Engineer: The target is a DUF2635 domain-containing protein from Phyllobacteriaceae.

Target sequence: MTHKSKLYAPTRQGARIPMPDRGGRIMPASGAPVDITKHYYARLLADGDIAEVRPQTKPDHSARAKRGTANRK

Starting minibinder: SLSFEEQKERLLRSVIELYRRGELGSAAMRAILAEFARVDRPVDIDELYAMVIYRAFKILGGDDEAVLRRYERTRRRIKALQ

Here is the predicted structure of the unmutated complex.
């Protein structure tokens, strides 16, 4: 059975957020699959300390700058 | 095994003891108590430490490495009291 393990990452660059259910390992900047129903992670999400990592869905020609061009759509 | 409420009480007593020994400052104690009050459902003990101690030190501020260092040190001292 597959479960939808969404990835969550720190919202602030350089943040060091421990994952107590992973031996205290620090959440990677690229994201970790954490159980958002756990009180700790739910609180981090509500406070804006972590956010869901969404795959970039874009065409290849504009993703290099800090959002120099929003694709609209 | 201990109930979640018994685990909370043991953790709280340990935090108060660190404060009485002068190993935890008053601002840290207040921040920890405030985070303690926000735990409103059972959680795993390691999760409880992170919710209460790590987040308190994060709120008090400092760079991220210093926060982790204070958290880990305080966690060890609390476990040594138990």
């Amino acid at each position: 059975m597959t479960h939808k393990s969404k990835l969550y990452a720190p919202t602030r660059q350089g943040a060091r957020i421990p994952m107590p259910d992973r031996g205290g390992r620090i959440m990677p900047a690229s994201g970790a699959p954490v159980d958002i129903t756990k009180h700790y992670y739910a609180r981090l999400l509500a406070d804006g300390d972590i956010a869901e990592v969404r795959p970039q869905t874009k065409p290849d020609h504009s993703a290099r700058a800090k959002r120099g061009t929003a694709n609209r759509k | 095994s201990l109930s979640f409420e018994e685990q909370k009480e043991r953790l709280l007593r340990s935090v108060i003891e660190l404060y009485r020994r002068g190993e935890l400052g008053s601002a840290a104690m207040r921040a920890i108590l405030a985070e303690f009050a926000r735990v409103d459902r059972p959680v795993d003990i390691d999760e409880l430490y992170a919710m209460v101690i790590y987040r308190a030190f994060k709120i008090l501020g400092g760079d991220d490495e210093a926060v982790l260092r204070r958290y880990e040190r305080t966690r060890r001292r609390i476990k040594a009291l138990q």

Analyst: Every structure and binding effect here is computed, not measured.

Engineer: The first step swaps A50M in the binder's helix 3 and K58M in the following loop. What happens?

Analyst: The pair is predicted to destabilize the complex severely, so the start remains the working design. Binder Ala50 rests against target Pro20 and Tyr40, and binder Lys58 forms a salt bridge with target Asp49. The variant has no reliable pose, so crowding at 50 and the lost charge at 58 are only possible causes.

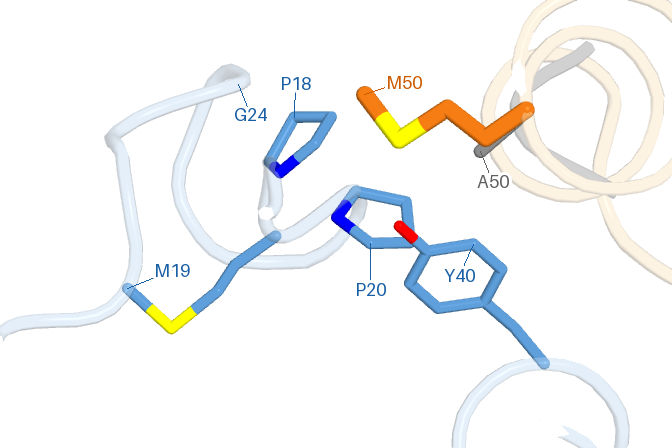
A50M is shown near target Pro18, Pro20 and Tyr40, with the old side chain gray, the new one orange and target residues blue. Here and below, any dashes link polar atoms that lie close in one sampled model; only those that persist from model to model count as bonds in the text.

Engineer: What about V39A, in the loop after helix 2, with E47K in helix 3?

Analyst: That variant is far less likely to bind, by the model. Binder Val39 only grazes target His39, but binder Glu47 hydrogen-bonds to the backbone of target His39 and Tyr40. Lysine's side chain cannot accept such bonds, a plausible cause, though the new arrangement is too uncertain to inspect.

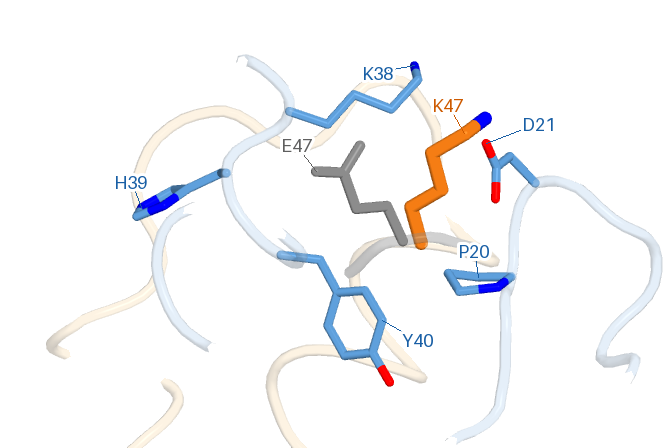
E47K is laid onto the earlier pose, near target Lys38, His39 and Tyr40.

Engineer: And A31R in helix 2 with E72Q in helix 4?

Analyst: These swaps are predicted to improve binding, and both enter the working design. Neither position holds a steady target contact before or after. Elsewhere, binder Asp64 shifts its packing from target Arg16 to Gly14, but the contacts don't explain the gain.

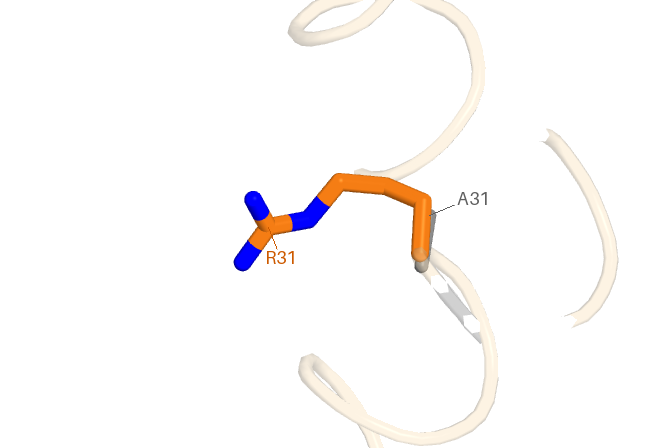
A31R is shown with no target residue close enough to draw.

Engineer: How does D63S, in the loop before helix 4, fare with Y71F in that helix?

Analyst: The result is inferior by the score and is set aside. Binder position 63 has no steady contact either way. Binder Tyr71 lies against target Pro18, and phenylalanine loses that contact. The hydroxyl may help position the ring, though the two swaps aren't separated.

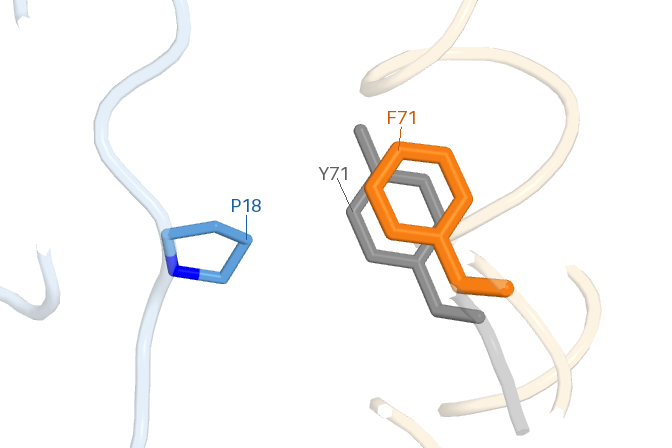
Y71F is shown beside target Pro18.

Engineer: Suppose Y71F comes with L68Q, also in helix 4?

Analyst: That design is predicted to bind much more weakly. Binder Leu68 packs against target Arg16 and Ile26, while glutamine keeps the Ile26 contact and hydrogen-bonds to the Arg16 backbone. Binder Tyr54 loses its own bond to that backbone, so the swap may sacrifice nonpolar packing merely to exchange hydrogen bonds. Here binder Phe71 still reaches target Pro18.

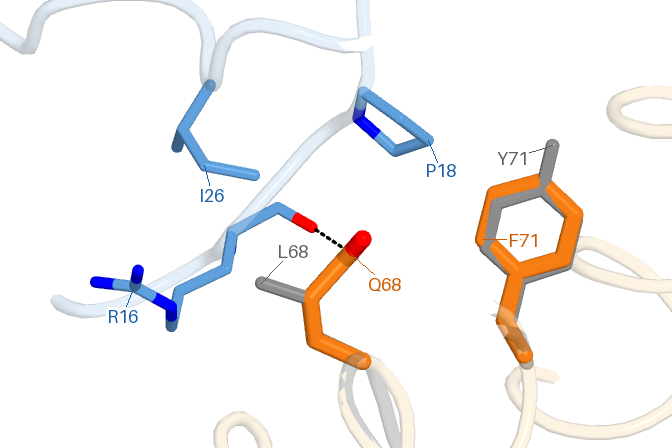
L68Q and Y71F are shown with target Arg16, Pro18 and Ile26.

Engineer: The next step pairs D63S with D44E, in the loop before helix 3. What does that do?

Analyst: It is predicted to stabilize the complex, and the working design takes both swaps. Binder Asp44 has a salt bridge to target Lys38 that glutamate gives up, while binder Ser63 now brushes target Arg16. Elsewhere, binder Glu35 gains a salt bridge to target Arg43, though it also nears the like-charged Asp47, and binder Tyr54 settles against target Arg16. Some packing against target His39 and Pro20 disappears. The benefit may come from this wider adjustment, and neither swap can take sole credit.

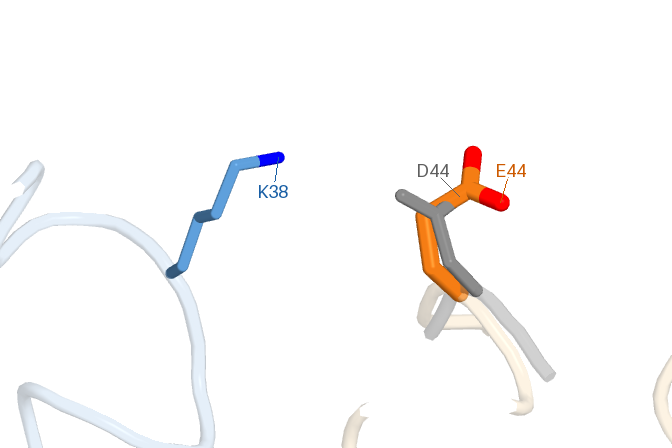
D44E is shown with target Lys38.

Engineer: What about V43E and G62M, in the loops on either side of helix 3?

Analyst: They are predicted to impair binding greatly. Binder Val43 leans on target His39, and glutamate loses that contact. Binder position 62 keeps its backbone hydrogen bond to target Arg16, but binder Glu47 loses its bond to the target's His39 backbone. A loosened hold there may outweigh a new salt bridge from binder Arg31 to target Asp47.

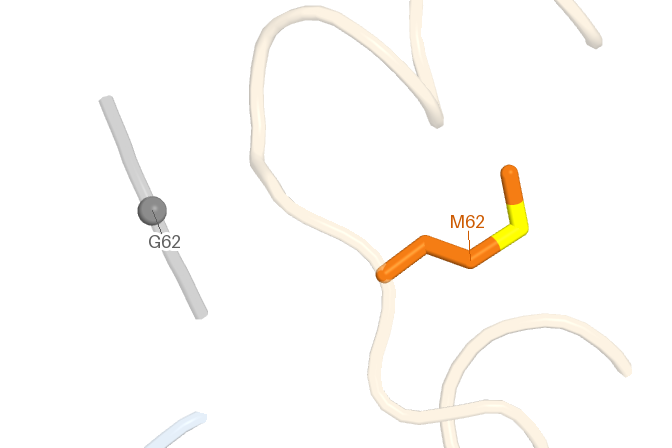
G62M is shown with the old binder laid onto the new pose and no target residue near enough to draw.

Engineer: And G62M with D40S, in the loop after helix 2?

Analyst: By the score, that is far inferior. Binder Asp40 has no steady contact in the working design, and serine only skims target His39. Binder Met62 loses glycine's backbone bond to target Arg16, and binder Tyr54 stops packing against target Arg16 and Ile17, though it bonds to the Arg16 backbone. Glycine may permit a loop shape that methionine disfavors.

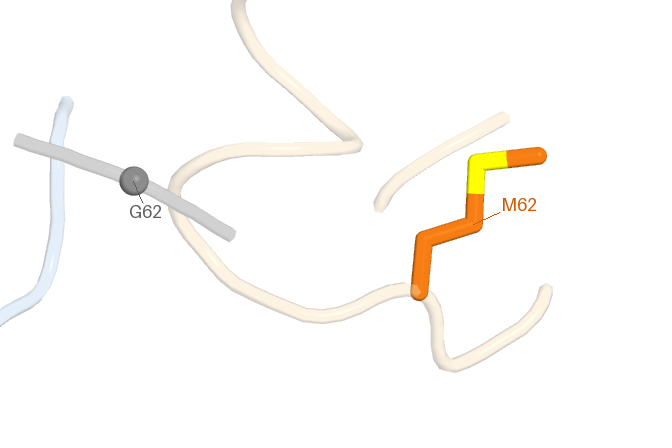
G62M appears with the old binder overlaid on the new pose and no target residue in drawing range.

Engineer: What if G62M's partner is the loop swap R41S?

Analyst: The model makes this variant much less likely to bind. Binder Ser41 gains a hydrogen bond to target His39, where arginine has no steady contact. However, the pose shifts, and target Arg16 again loses its bond with binder position 62 and its packing with binder Tyr54. The new bond apparently cannot compensate.

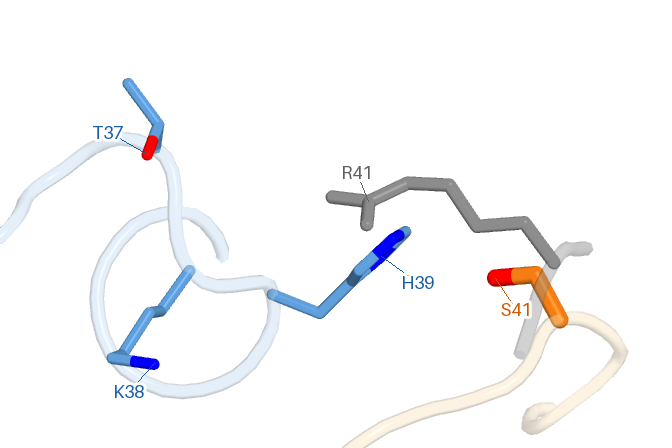
R41S is shown with target Thr37, Lys38 and His39.

Engineer: And G62M together with Y71F?

Analyst: This combination is predicted to bind far more weakly. The pose moves, binder Met62 loses the bond to target Arg16, and binder Phe71 touches target Pro18 but not Gly24, whereas tyrosine touches both. Every G62M variant fares badly, which suggests glycine matters, although that swap never appears alone.

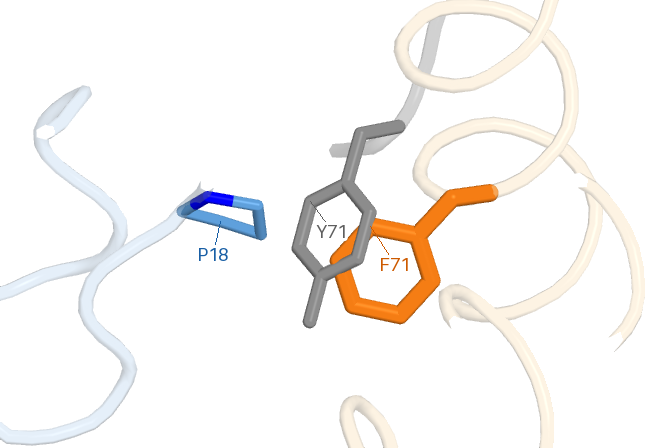
Y71F is shown near target Pro18, with the old binder laid onto the new pose.

Engineer: How about A50F in helix 3 with Y71F?

Analyst: The pair is predicted to impair binding. Binder Phe50 keeps alanine's contacts with target Pro20 and Tyr40 and adds Pro18 and Gly24. Those are the residues binder Tyr71 normally covers, and in the shifted pose Phe71 leaves them. The two rings may compete for one patch, so extra packing at one position need not help overall.

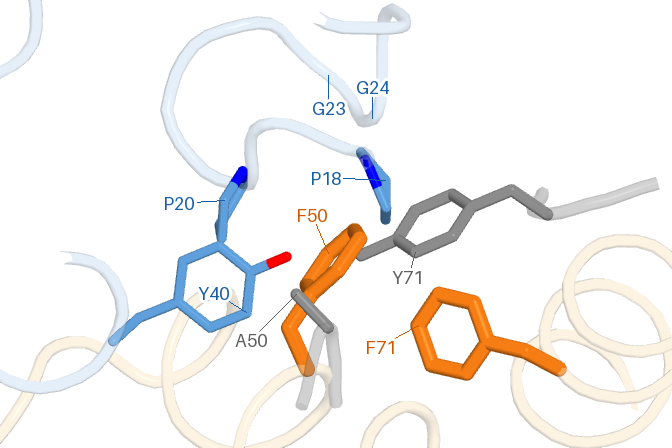
A50F and Y71F are shown with target Pro18, Pro20, Gly24 and Tyr40.

Engineer: What follows from E47A in helix 3 and Y71E in helix 4?

Analyst: They are predicted to destabilize the complex greatly, and no dependable pose emerges. Alanine lacks the carboxylate that binder Glu47 offers the backbone of target His39 and Tyr40. Glutamate at binder position 71 replaces a ring suited to target Pro18 and Gly24 with a charge. Either loss could be responsible.

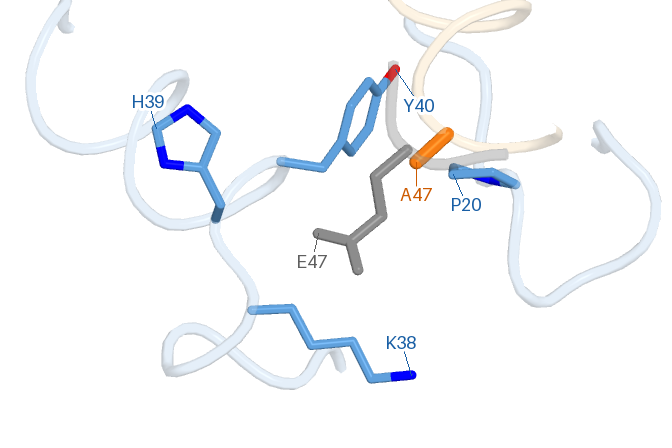
E47A is shown with target Pro20, Lys38, His39 and Tyr40.

Engineer: And E47D with A50L, both in helix 3?

Analyst: Binding is far less likely, by the model, which cannot place this binder with confidence. Aspartate keeps the charge of binder Glu47 but may be too short to reach the target backbone. Leucine may crowd target Pro20 and Tyr40, where alanine fits. Both explanations remain inferences.

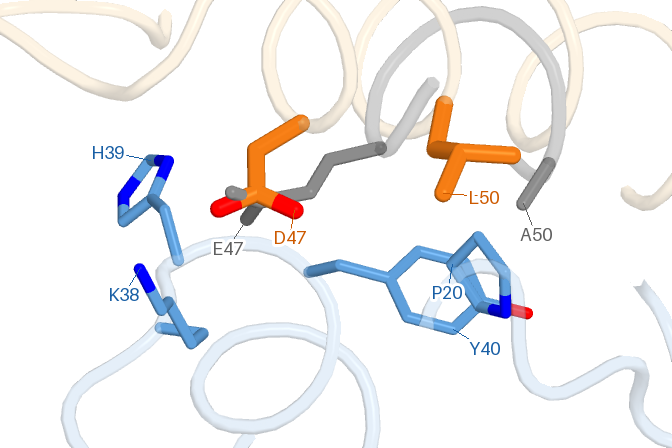
E47D and A50L are shown with target Pro20, His39 and Tyr40.

Engineer: What about R55K in helix 3 and V67Y in helix 4?

Analyst: That step is much inferior by the score. Binder Arg55 forms salt bridges with target Asp47 and Asp49, while lysine keeps only Asp47. Arginine's broad charged group probably spans the acids better. Binder Tyr67 touches target Arg16 and Ile26 just as valine does, though its bulk could also contribute.

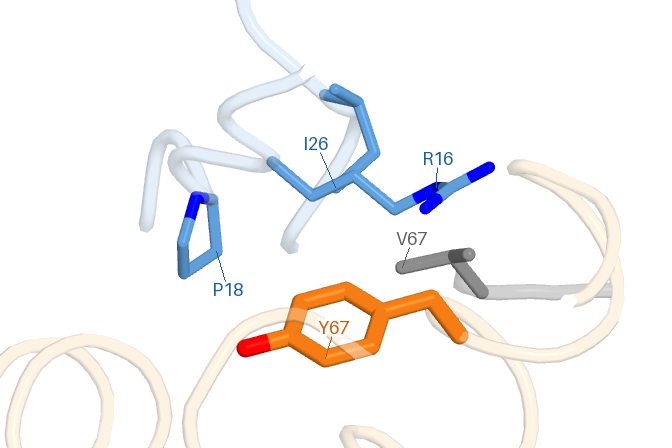
V67Y is shown with target Arg16, Pro18 and Ile26.

Engineer: How do M51L in helix 3 and Y71Q in helix 4 fare?

Analyst: Much weaker binding is predicted. Binder Leu51 retains methionine's contacts with target Tyr40 and Arg43, and binder Gln71 keeps target Pro18 but loses Gly24. Binder Glu47 also loses its bond to target His39 and its packing against Tyr40. Branched leucine may disturb that neighbor, but the missing ring at 71 could matter too.

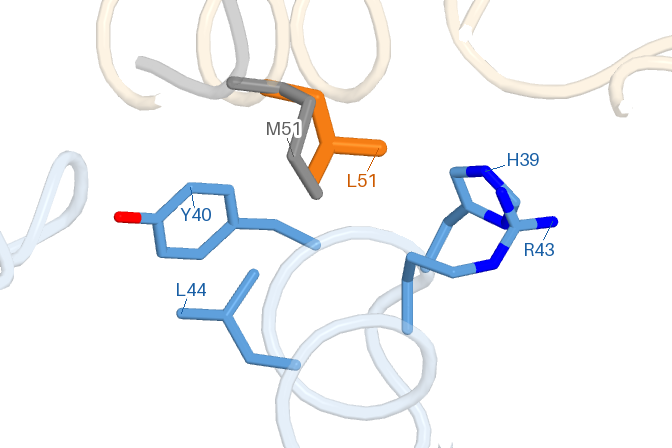
M51L is shown with target His39, Tyr40, Arg43 and Leu44.

Engineer: And S63D in the loop, with D64E at the start of helix 4?

Analyst: These are predicted to impair binding sharply, so the working design stands. Binder Asp63 loses serine's light touch on target Arg16. Binder Asp64 forms a salt bridge with that arginine, whereas glutamate merely rests against target Ala15 and Arg16. The longer side chain may misplace the charge.

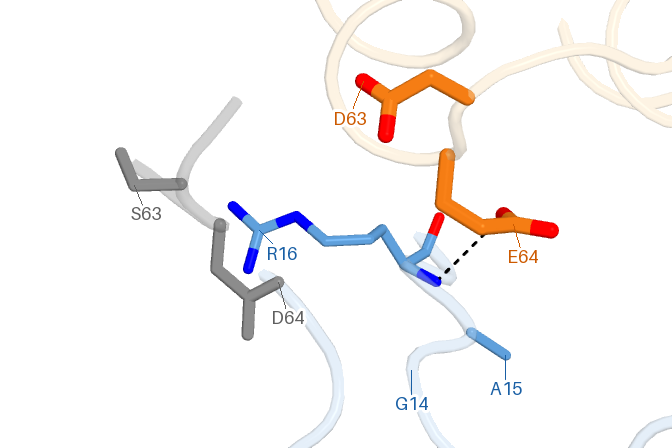
D64E and S63D are shown near target Gly14, Ala15 and Arg16, with the old binder laid onto the new pose.

Engineer: Which design is best overall?

Analyst: The one carrying A31R, D44E, D63S and E72Q. It is far superior to the start by the score, and its interface is confidently predicted.

Final sequence: SLSFEEQKERLLRSVIELYRRGELGSAAMRRILAEFARVDRPVEIDELYAMVIYRAFKILGGSDEAVLRRYQRTRRRIKALQ

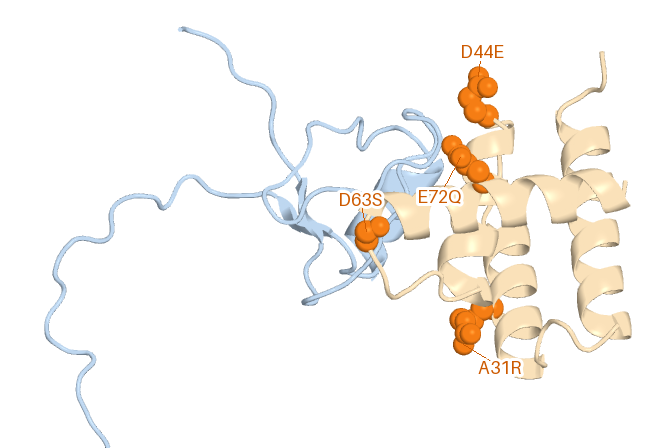
The final complex is shown with the target pale blue, the binder pale orange and side chains that differ from the start as orange spheres.

Engineer: So what does this target want from a binder?

Analyst: The predictions favor an interface centered on helix 3. Binder Glu47 bonds to the backbone of target His39 and Tyr40, while the binder's small Ala50 and flexible Met51 fit against that tyrosine. Binder Tyr54 covers target Arg16 through Pro18 and hydrogen-bonds to Asp49. Opposite charges pair up, with binder Arg55 meeting target Asp47 and Asp49, binder Glu35 meeting target Arg43, and binder Asp64 meeting target Arg16.

Around that core, they favor glycine at binder position 62 and good packing side chains: binder Val43 on target His39, binder Val67 and Leu68 along target Gly24 through Ile26, and binder Tyr71 on target Pro18 and Gly24.

Since the swaps come in pairs, individual preferences are inferred. Still, the predictions argue against bulk at binder positions 50 and 62, polar replacements at 43 and 68, and replacing Tyr71. They also disfavor the variants that keep the charge but alter the side chain at 47, 55 or 64, where reach and shape appear to matter as well.